# Varying a nanobody against a YolD-like protein

The target was a YolD-like family protein from Peribacillus.

Target sequence: MHTAMEFSSTVKFTVWKDGFDWEYTGMIHRLDPITNLIYLELEKEKGHIIKIKFQDIVSVEVNPTEGY

Starting nanobody (numbered sequentially, as is the target): QVQLQESGGGLVQAGGSLRLSCAASGRTLGLLAMGWFRQAPGKEREFVAAIMLLGGITKYVDSVKGRFTISRDNSKNTVYLEMNSLKPEDTAVYYCGASNYGARYMENIEKYAYWGQGTQVTVSS

Predicted structure:
Amino acid sequence: MHTAMEFSSTVKFTVWKDGFDWEYTGMIHRLDPITNLIYLELEKEKGHIIKIKFQDIVSVEVNPTEGY
Amino acid sequence: QVQLQESGGGLVQAGGSLRLSCAASGRTLGLLAMGWFRQAPGKEREFVAAIMLLGGITKYVDSVKGRFTISRDNSKNTVYLEMNSLKPEDTAVYYCGASNYGARYMENIEKYAYWGQGTQVTVSS
Repeated sequence: MHTAMEFSSTVKFTVWKDGFDWEYTGMIHRLDPITNLIYLELEKEKGHIIKIKFQDIVSVEVNPTEGY
Repeated sequence: QVQLQESGGGLVQAGGSLRLSCAASGRTLGLLAMGWFRQAPGKEREFVAAIMLLGGITKYVDSVKGRFTISRDNSKNTVYLEMNSLKPEDTAVYYCGASNYGARYMENIEKYAYWGQGTQVTVSS
């Protein structure tokens, strides 16, 4: 079993990319304010980390299944 | 789920300065923007300034550019509006708002889901 550092919340980002809104759900692995990137580990694919530019974020929803 | 508390309003003579503060508490993880809006008597609430909580991009309404500065204190989850060279037409109740939307929607009042109670700013001539 993977030991989750507590990211106490799963997040869903809506991201503008290539003329479309894309949804990505996972846990934030790293925030990099120098390069303006969020590194998101996808929920559907353990170990798969994508880069999201701050400027491309349309919206965010935190932990849609829990009340924290 | 998010509470916003403004402070720092008051009465000041034209040409003077004020610094407004807005402290956010509660479940702030999903917030992407915080901003200031103002409402003068008999008018609609209008955008003043906003800042992205990721990356620090700022936007201002034209009438305040060069006079107002929005900033953020990461350690206290607090946003500030430094208002310089104040004019009587800046008189309004100033509201802090918070949004889960990115930079394209910083000026859009309808995207702000959380609001403070407002702080009065009065600029006498």

All structures and effects on binding described here were computed, not measured.

## 1. Position 105

The first mutation was Y to F at position 105, in the binder's CDR3, where the tyrosine grazed target V58. With it present, the binder's hold was predicted to stay about the same. F105 brushed V58 just as lightly, suggesting that the hydroxyl contributed little. The starting design remained the baseline.

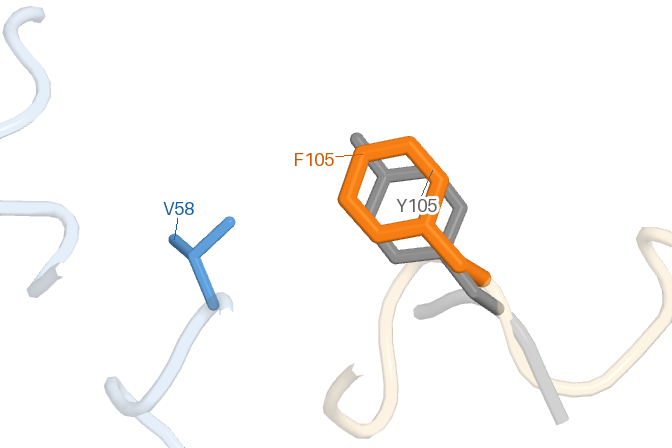
Y to F at position 105 near target V58, with the old side chain in gray, the new one in orange and target residues in blue. Here and below, any dashes link polar atoms that lie close in one sampled model; the discussion ignores those that don't recur across predictions.

## 2. Position 54

Next came L to V at position 54, in CDR2, where the leucine rested against the target's own F54. Relative to the baseline, this variant was predicted to bind worse, and it was dropped. It could not be placed reliably on the target, but valine is shorter and may have reached the aromatic ring less well.

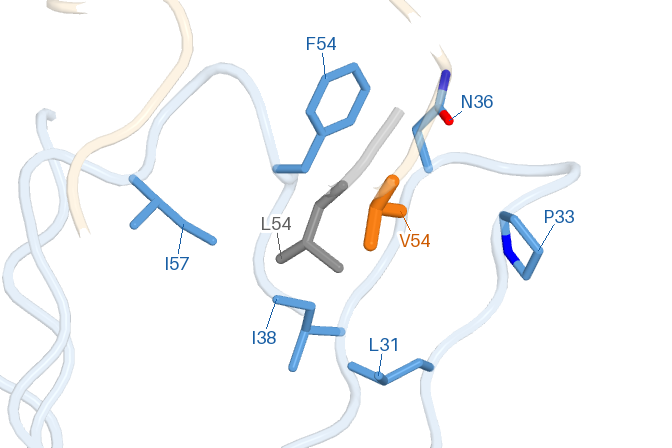
L to V at position 54, with target L31, I38 and F54.

## 3. Positions 54 and 105

This variant combined L to V at position 54 with Y to F at position 105, altering the residues beside target F54 and V58. In the model, the pair disfavored complex formation and was set aside. The pose was again uncertain. Given the single mutations, the valine was the likelier cause.

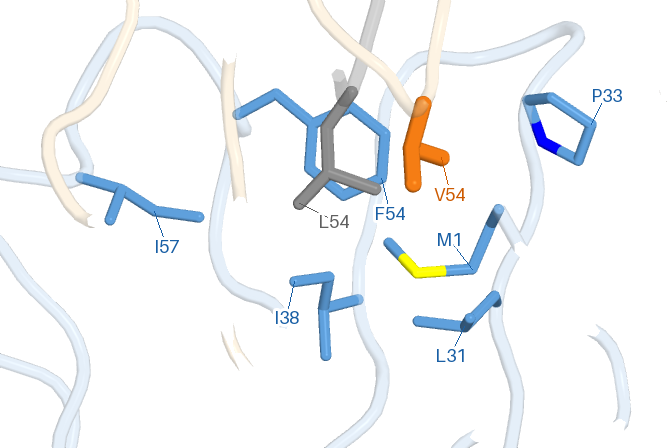
L to V at position 54, with target L31, P33, I38 and F54.

## 4. Position 32

In CDR1, L to R at position 32 replaced a leucine lying against target S59 and V60. The variant was a weaker predicted binder than the baseline and was not kept. No dependable pose emerged, though a long, charged side chain would plausibly sit poorly against the nonpolar V60.

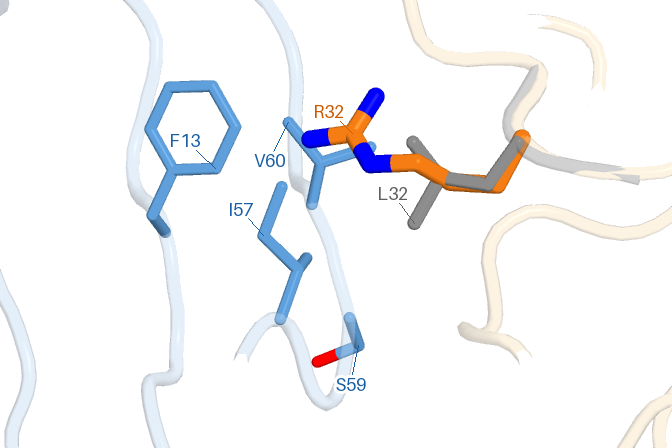
L to R at position 32, laid onto the earlier design's pose, with target F13, S59 and V60.

## 5. Position 57

The mutation I to E at position 57 changed a CDR2 residue with no consistent contact with the target. With the glutamate present, the binder's hold was predicted to tighten, and this became the baseline. E57 made no lasting contact either, so the contacts did not explain the gain.

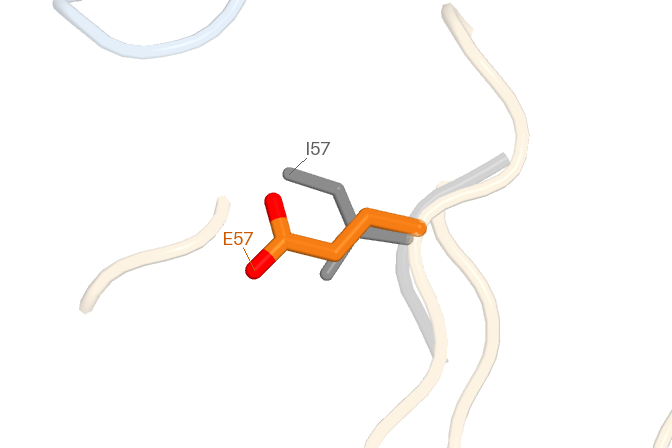
I to E at position 57, with no target residue near enough to be drawn.

## 6. Position 54

L to F at position 54 put an aromatic ring in place of the leucine touching target F54. Relative to the baseline, the variant was expected to bind worse, so the leucine stayed. Its placement was uncertain. Since both a smaller and a larger hydrophobic residue had fared worse, fit probably mattered as well as hydrophobicity.

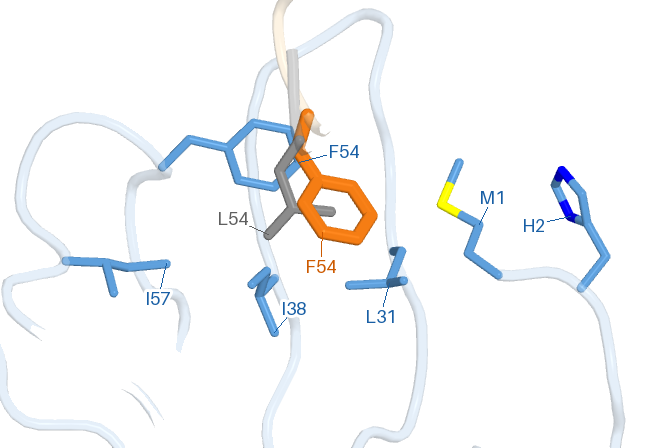
L to F at position 54, with target L31, I38 and F54.

## 7. Position 103

In CDR3, A to P at position 103 replaced an alanine that just reached target I57. The mutation was predicted to favor complex formation and joined E57 in the baseline. P103 lightly touched target F54, Q55 and I57. With contacts so faint, the benefit may have come partly from proline restricting the backbone to a shape suited to the target.

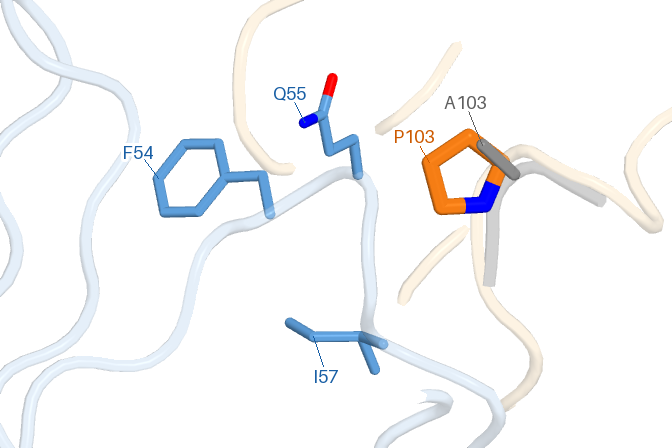
A to P at position 103, with target F54, Q55 and I57.

## 8. Position 54

L to I at position 54 kept the size of the side chain against target F54 but moved its branch point. The variant was a weaker binder in the prediction and was discarded. Yet I54 met both target L31 and F54, binder M52 settled against F54, and binder P103 against F54 and Q55. These added contacts did not account for the loss, although branching next to the backbone may have suited the loop less well.

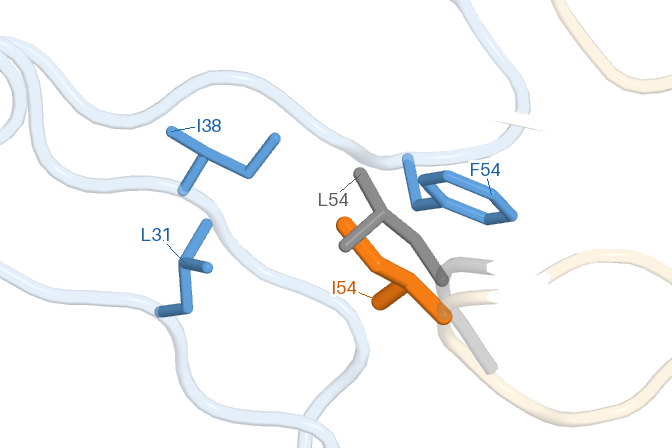
L to I at position 54, with target L31, I38 and F54.

## 9. Positions 52 and 109

M to R at position 52, in CDR2, came with I to L at position 109, in CDR3. Neither original residue touched the target consistently. With both mutations, the modelled hold loosened greatly, and neither was retained. No reliable pose was found. A charge near the hydrophobic surface around target F54 could have been costly, but the two effects could not be separated.

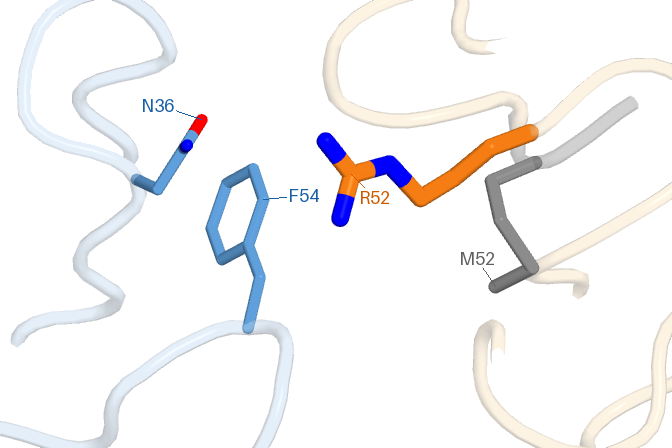
M to R at position 52, with target N36 and F54.

## 10. Positions 101 and 109

Two CDR3 mutations were paired, Y to R at position 101 and I to P at position 109. Y101 lay against target S59, while I109 had no regular contact. This variant was predicted to bind far worse than the baseline, which stood.

R101 still met S59, and P109 had no steady partner. Binder P103 gained packing on target Q55, but binder L32 lost it on S59. Either losing the aromatic ring or constraining the backbone at 109 might have been responsible.

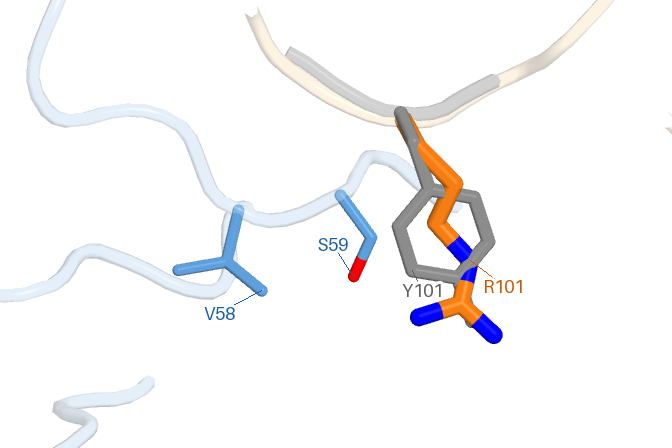
Y to R at position 101, with target V58 and S59.

## 11. Position 100

N to L at position 100 changed a CDR3 residue that hydrogen-bonded to the backbone of target V60 through both its own backbone and its side chain. The mutation disfavored complex formation in the model and was not adopted. L100 kept the backbone bond and packed against V60, but had no polar group for the side-chain bond. The added packing apparently did not make up for it.

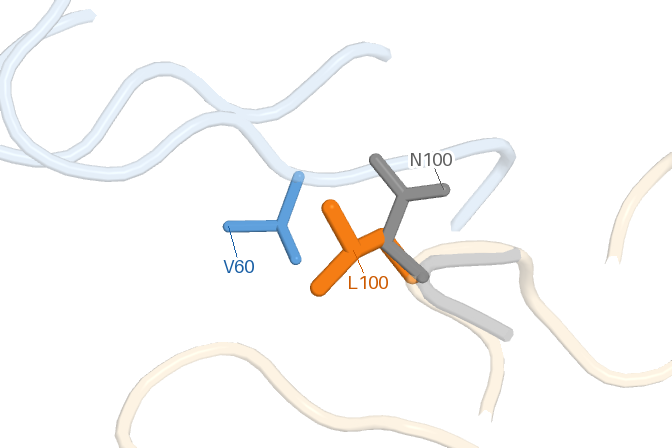
N to L at position 100, with target V60.

## 12. Position 100

N to I at position 100 replaced the same asparagine bonded to target V60. This variant was a much weaker predicted binder than the baseline, so N100 remained. I100 preserved only the backbone bond. It lacked both asparagine's side-chain bond and leucine's packing, which could explain the larger penalty.

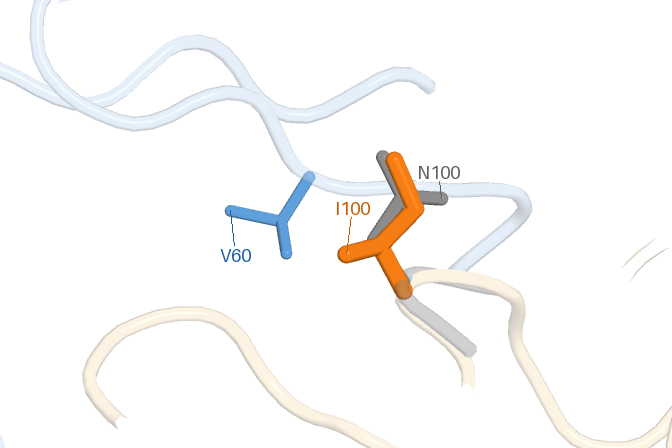
N to I at position 100, with target V60.

## 13. Positions 27 and 101

R to Y at position 27, in CDR1, accompanied Y to W at position 101. R27 had grazed target E66, and Y101 had rested on target S59. With these mutations, the hold was predicted to loosen sharply, and both were dropped.

Y27 hydrogen-bonded to target S9 and N63 and packed against V62. W101 covered target V58 and S59, and binder P103 gained Q55. The richer contacts left the result unexplained, and neither mutation could be singled out.

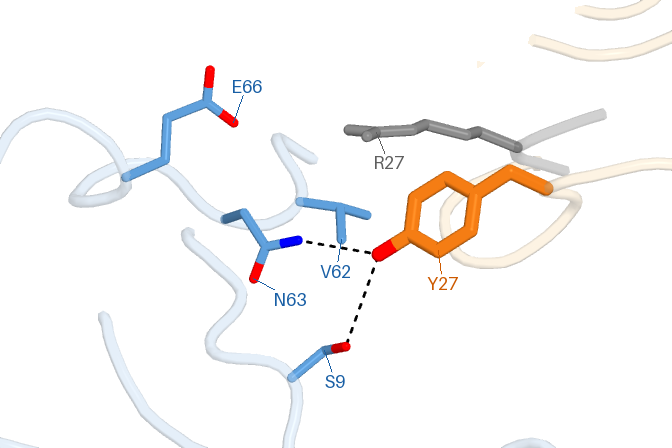
R to Y at position 27, with target S9, V62, N63 and E66.

## 14. Positions 54 and 104

L to G at position 54 and R to G at position 104, in CDR3, removed the side chains lying against target F54 and W16, respectively. Relative to the baseline, the variant was expected to bind far worse and was not carried forward. It had no trustworthy pose. Giving up packing on both aromatic residues while making two loops more flexible was a plausible cause.

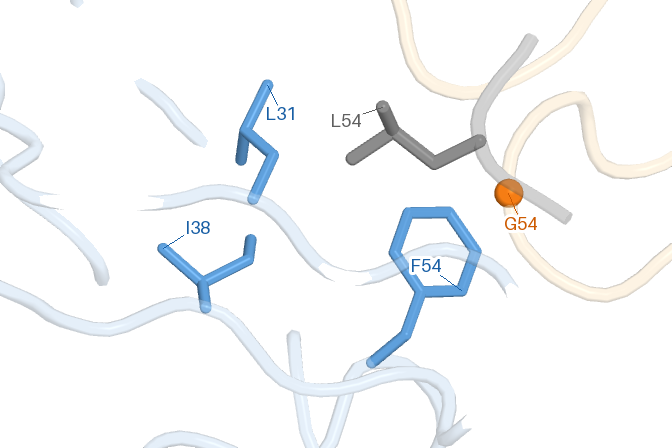
L to G at position 54, with target L31, I38 and F54.

## 15. Positions 101 and 104

Y to W at position 101 was combined with R to W at position 104, replacing the residues against target S59 and W16. The pair was computed to disfavor complex formation strongly, leaving the baseline unchanged.

W101 touched target V58 and S59, W104 touched W16, D56 and V58, and binder P103 gained Q55. Again, broader contact did not explain the outcome. W101 was shared with variant 13, which made it suspect, but it was never tested alone.

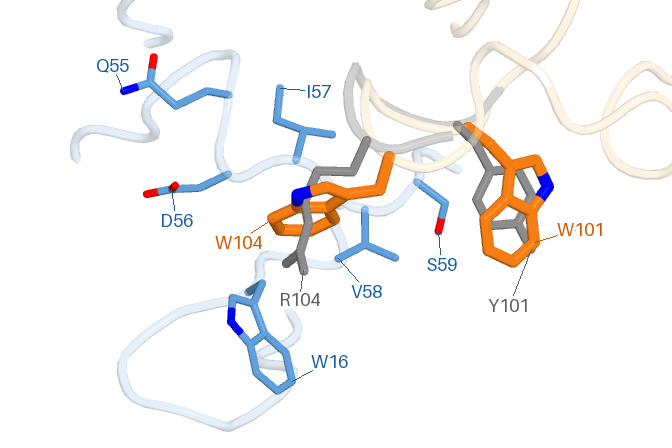
R to W at position 104 and Y to W at position 101, with target W16, D56, V58 and S59.

## 16. Positions 54 and 55

In CDR2, L to V at position 54 was paired with G to F at position 55. L54 had rested on target F54, while G55 only skimmed target N36 and F54. The variant was a stronger predicted binder than the baseline and replaced it.

F55 spread across target L31, D32, P33, N36, I38 and F54, and V54 met L31 and F54. The pose shifted, bringing binder M52 against target F54 and binder P103 against F54 and Q55, while binder L32 left S59. Because valine had been unfavorable earlier, the likelier source of the gain was the new ring covering a largely hydrophobic patch.

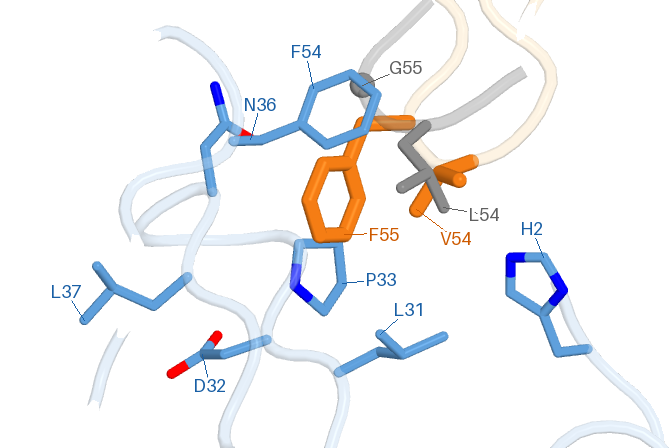
G to F at position 55 and L to V at position 54, with target L31, D32, P33, N36 and F54.

## 17. Position 55

F to G at position 55 removed the ring from the patch around target L31, P33, I38 and F54, leaving binder V54 in place. With glycine back, the predicted hold loosened greatly, so F55 was kept. G55 merely brushed target N36. This isolated the phenylalanine's contribution and supported the idea that its packing drove the preceding gain.

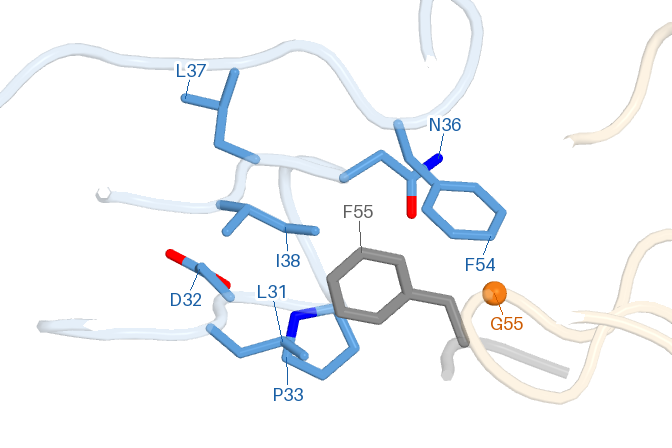
F to G at position 55, with target L31, P33, N36, I38 and F54.

## 18. Position 103

P to K at position 103 replaced the proline now seated against target F54 and Q55. Relative to the baseline, the variant was predicted to bind far worse, and the proline stayed. K103 retained Q55 but lost F54, and binder L29 lost contact with target E6. Like alanine, lysine lacks proline's backbone restraint, and its charged chain probably suited F54 less well than a compact nonpolar ring.

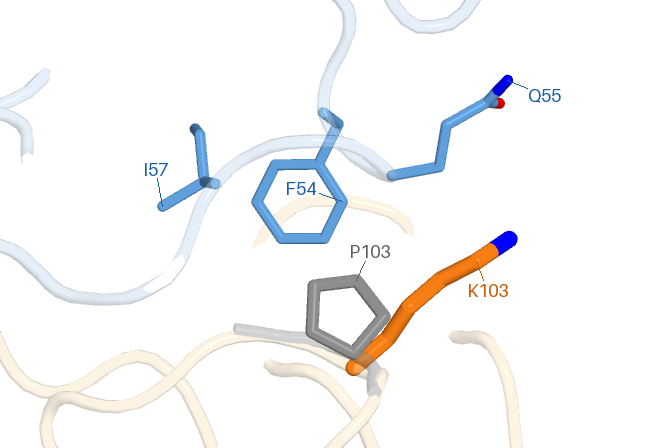
P to K at position 103, with target F54, Q55 and I57.

## The resulting design

The best design was variant 16, carrying L to V at position 54, G to F at position 55, I to E at position 57 and A to P at position 103. It was predicted to bind far better than the starting nanobody, with moderate confidence in the modelled interface.

Final sequence: QVQLQESGGGLVQAGGSLRLSCAASGRTLGLLAMGWFRQAPGKEREFVAAIMLVFGETKYVDSVKGRFTISRDNSKNTVYLEMNSLKPEDTAVYYCGASNYGPRYMENIEKYAYWGQGTQVTVSS

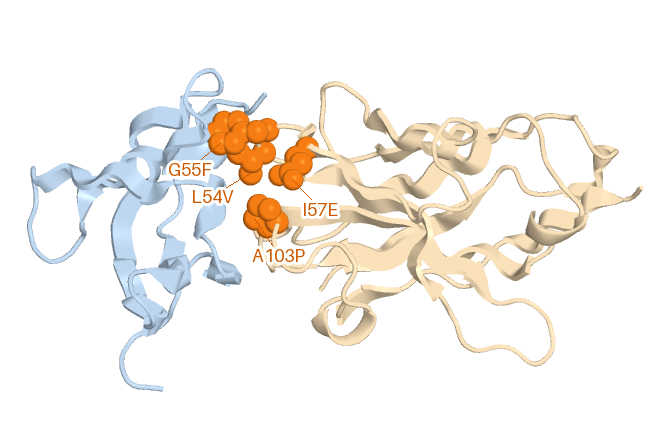
The whole final complex, with the target in pale blue, the binder in pale orange and side chains that differ from the start as orange spheres.

## What this target wants from a binder

The predictions favored CDR3 pairing with the target's strand through backbone hydrogen bonds, from binder N100 to V60 and from binder G102 to V58. Position 100 did best with a polar side chain that also bonded to V60. Alongside, binder Y101 covered target V58 and S59, and binder R104 lay against target W16. In CDR1, the nonpolar L29 and L32 packed against target V62 and V60, respectively.

They also favored covering the hydrophobic patch around target F54, with phenylalanine at binder position 55 and proline at 103, joined by M52 and V54. Leucine was preferred at 54 while 55 was glycine, and valine was never shown to help in itself. E57 helped for reasons the contacts did not reveal, and position 105 accepted tyrosine or phenylalanine.

The predictions argued against glycine at binder position 55, leucine or isoleucine at 100, arginine at 32 and lysine at 103. Replacements at 27, 52, 101, 104 and 109 fared poorly too, though they were tested only in pairs. Extra contacts alone were no guide, since several variants touched more of the target yet were predicted to bind worse.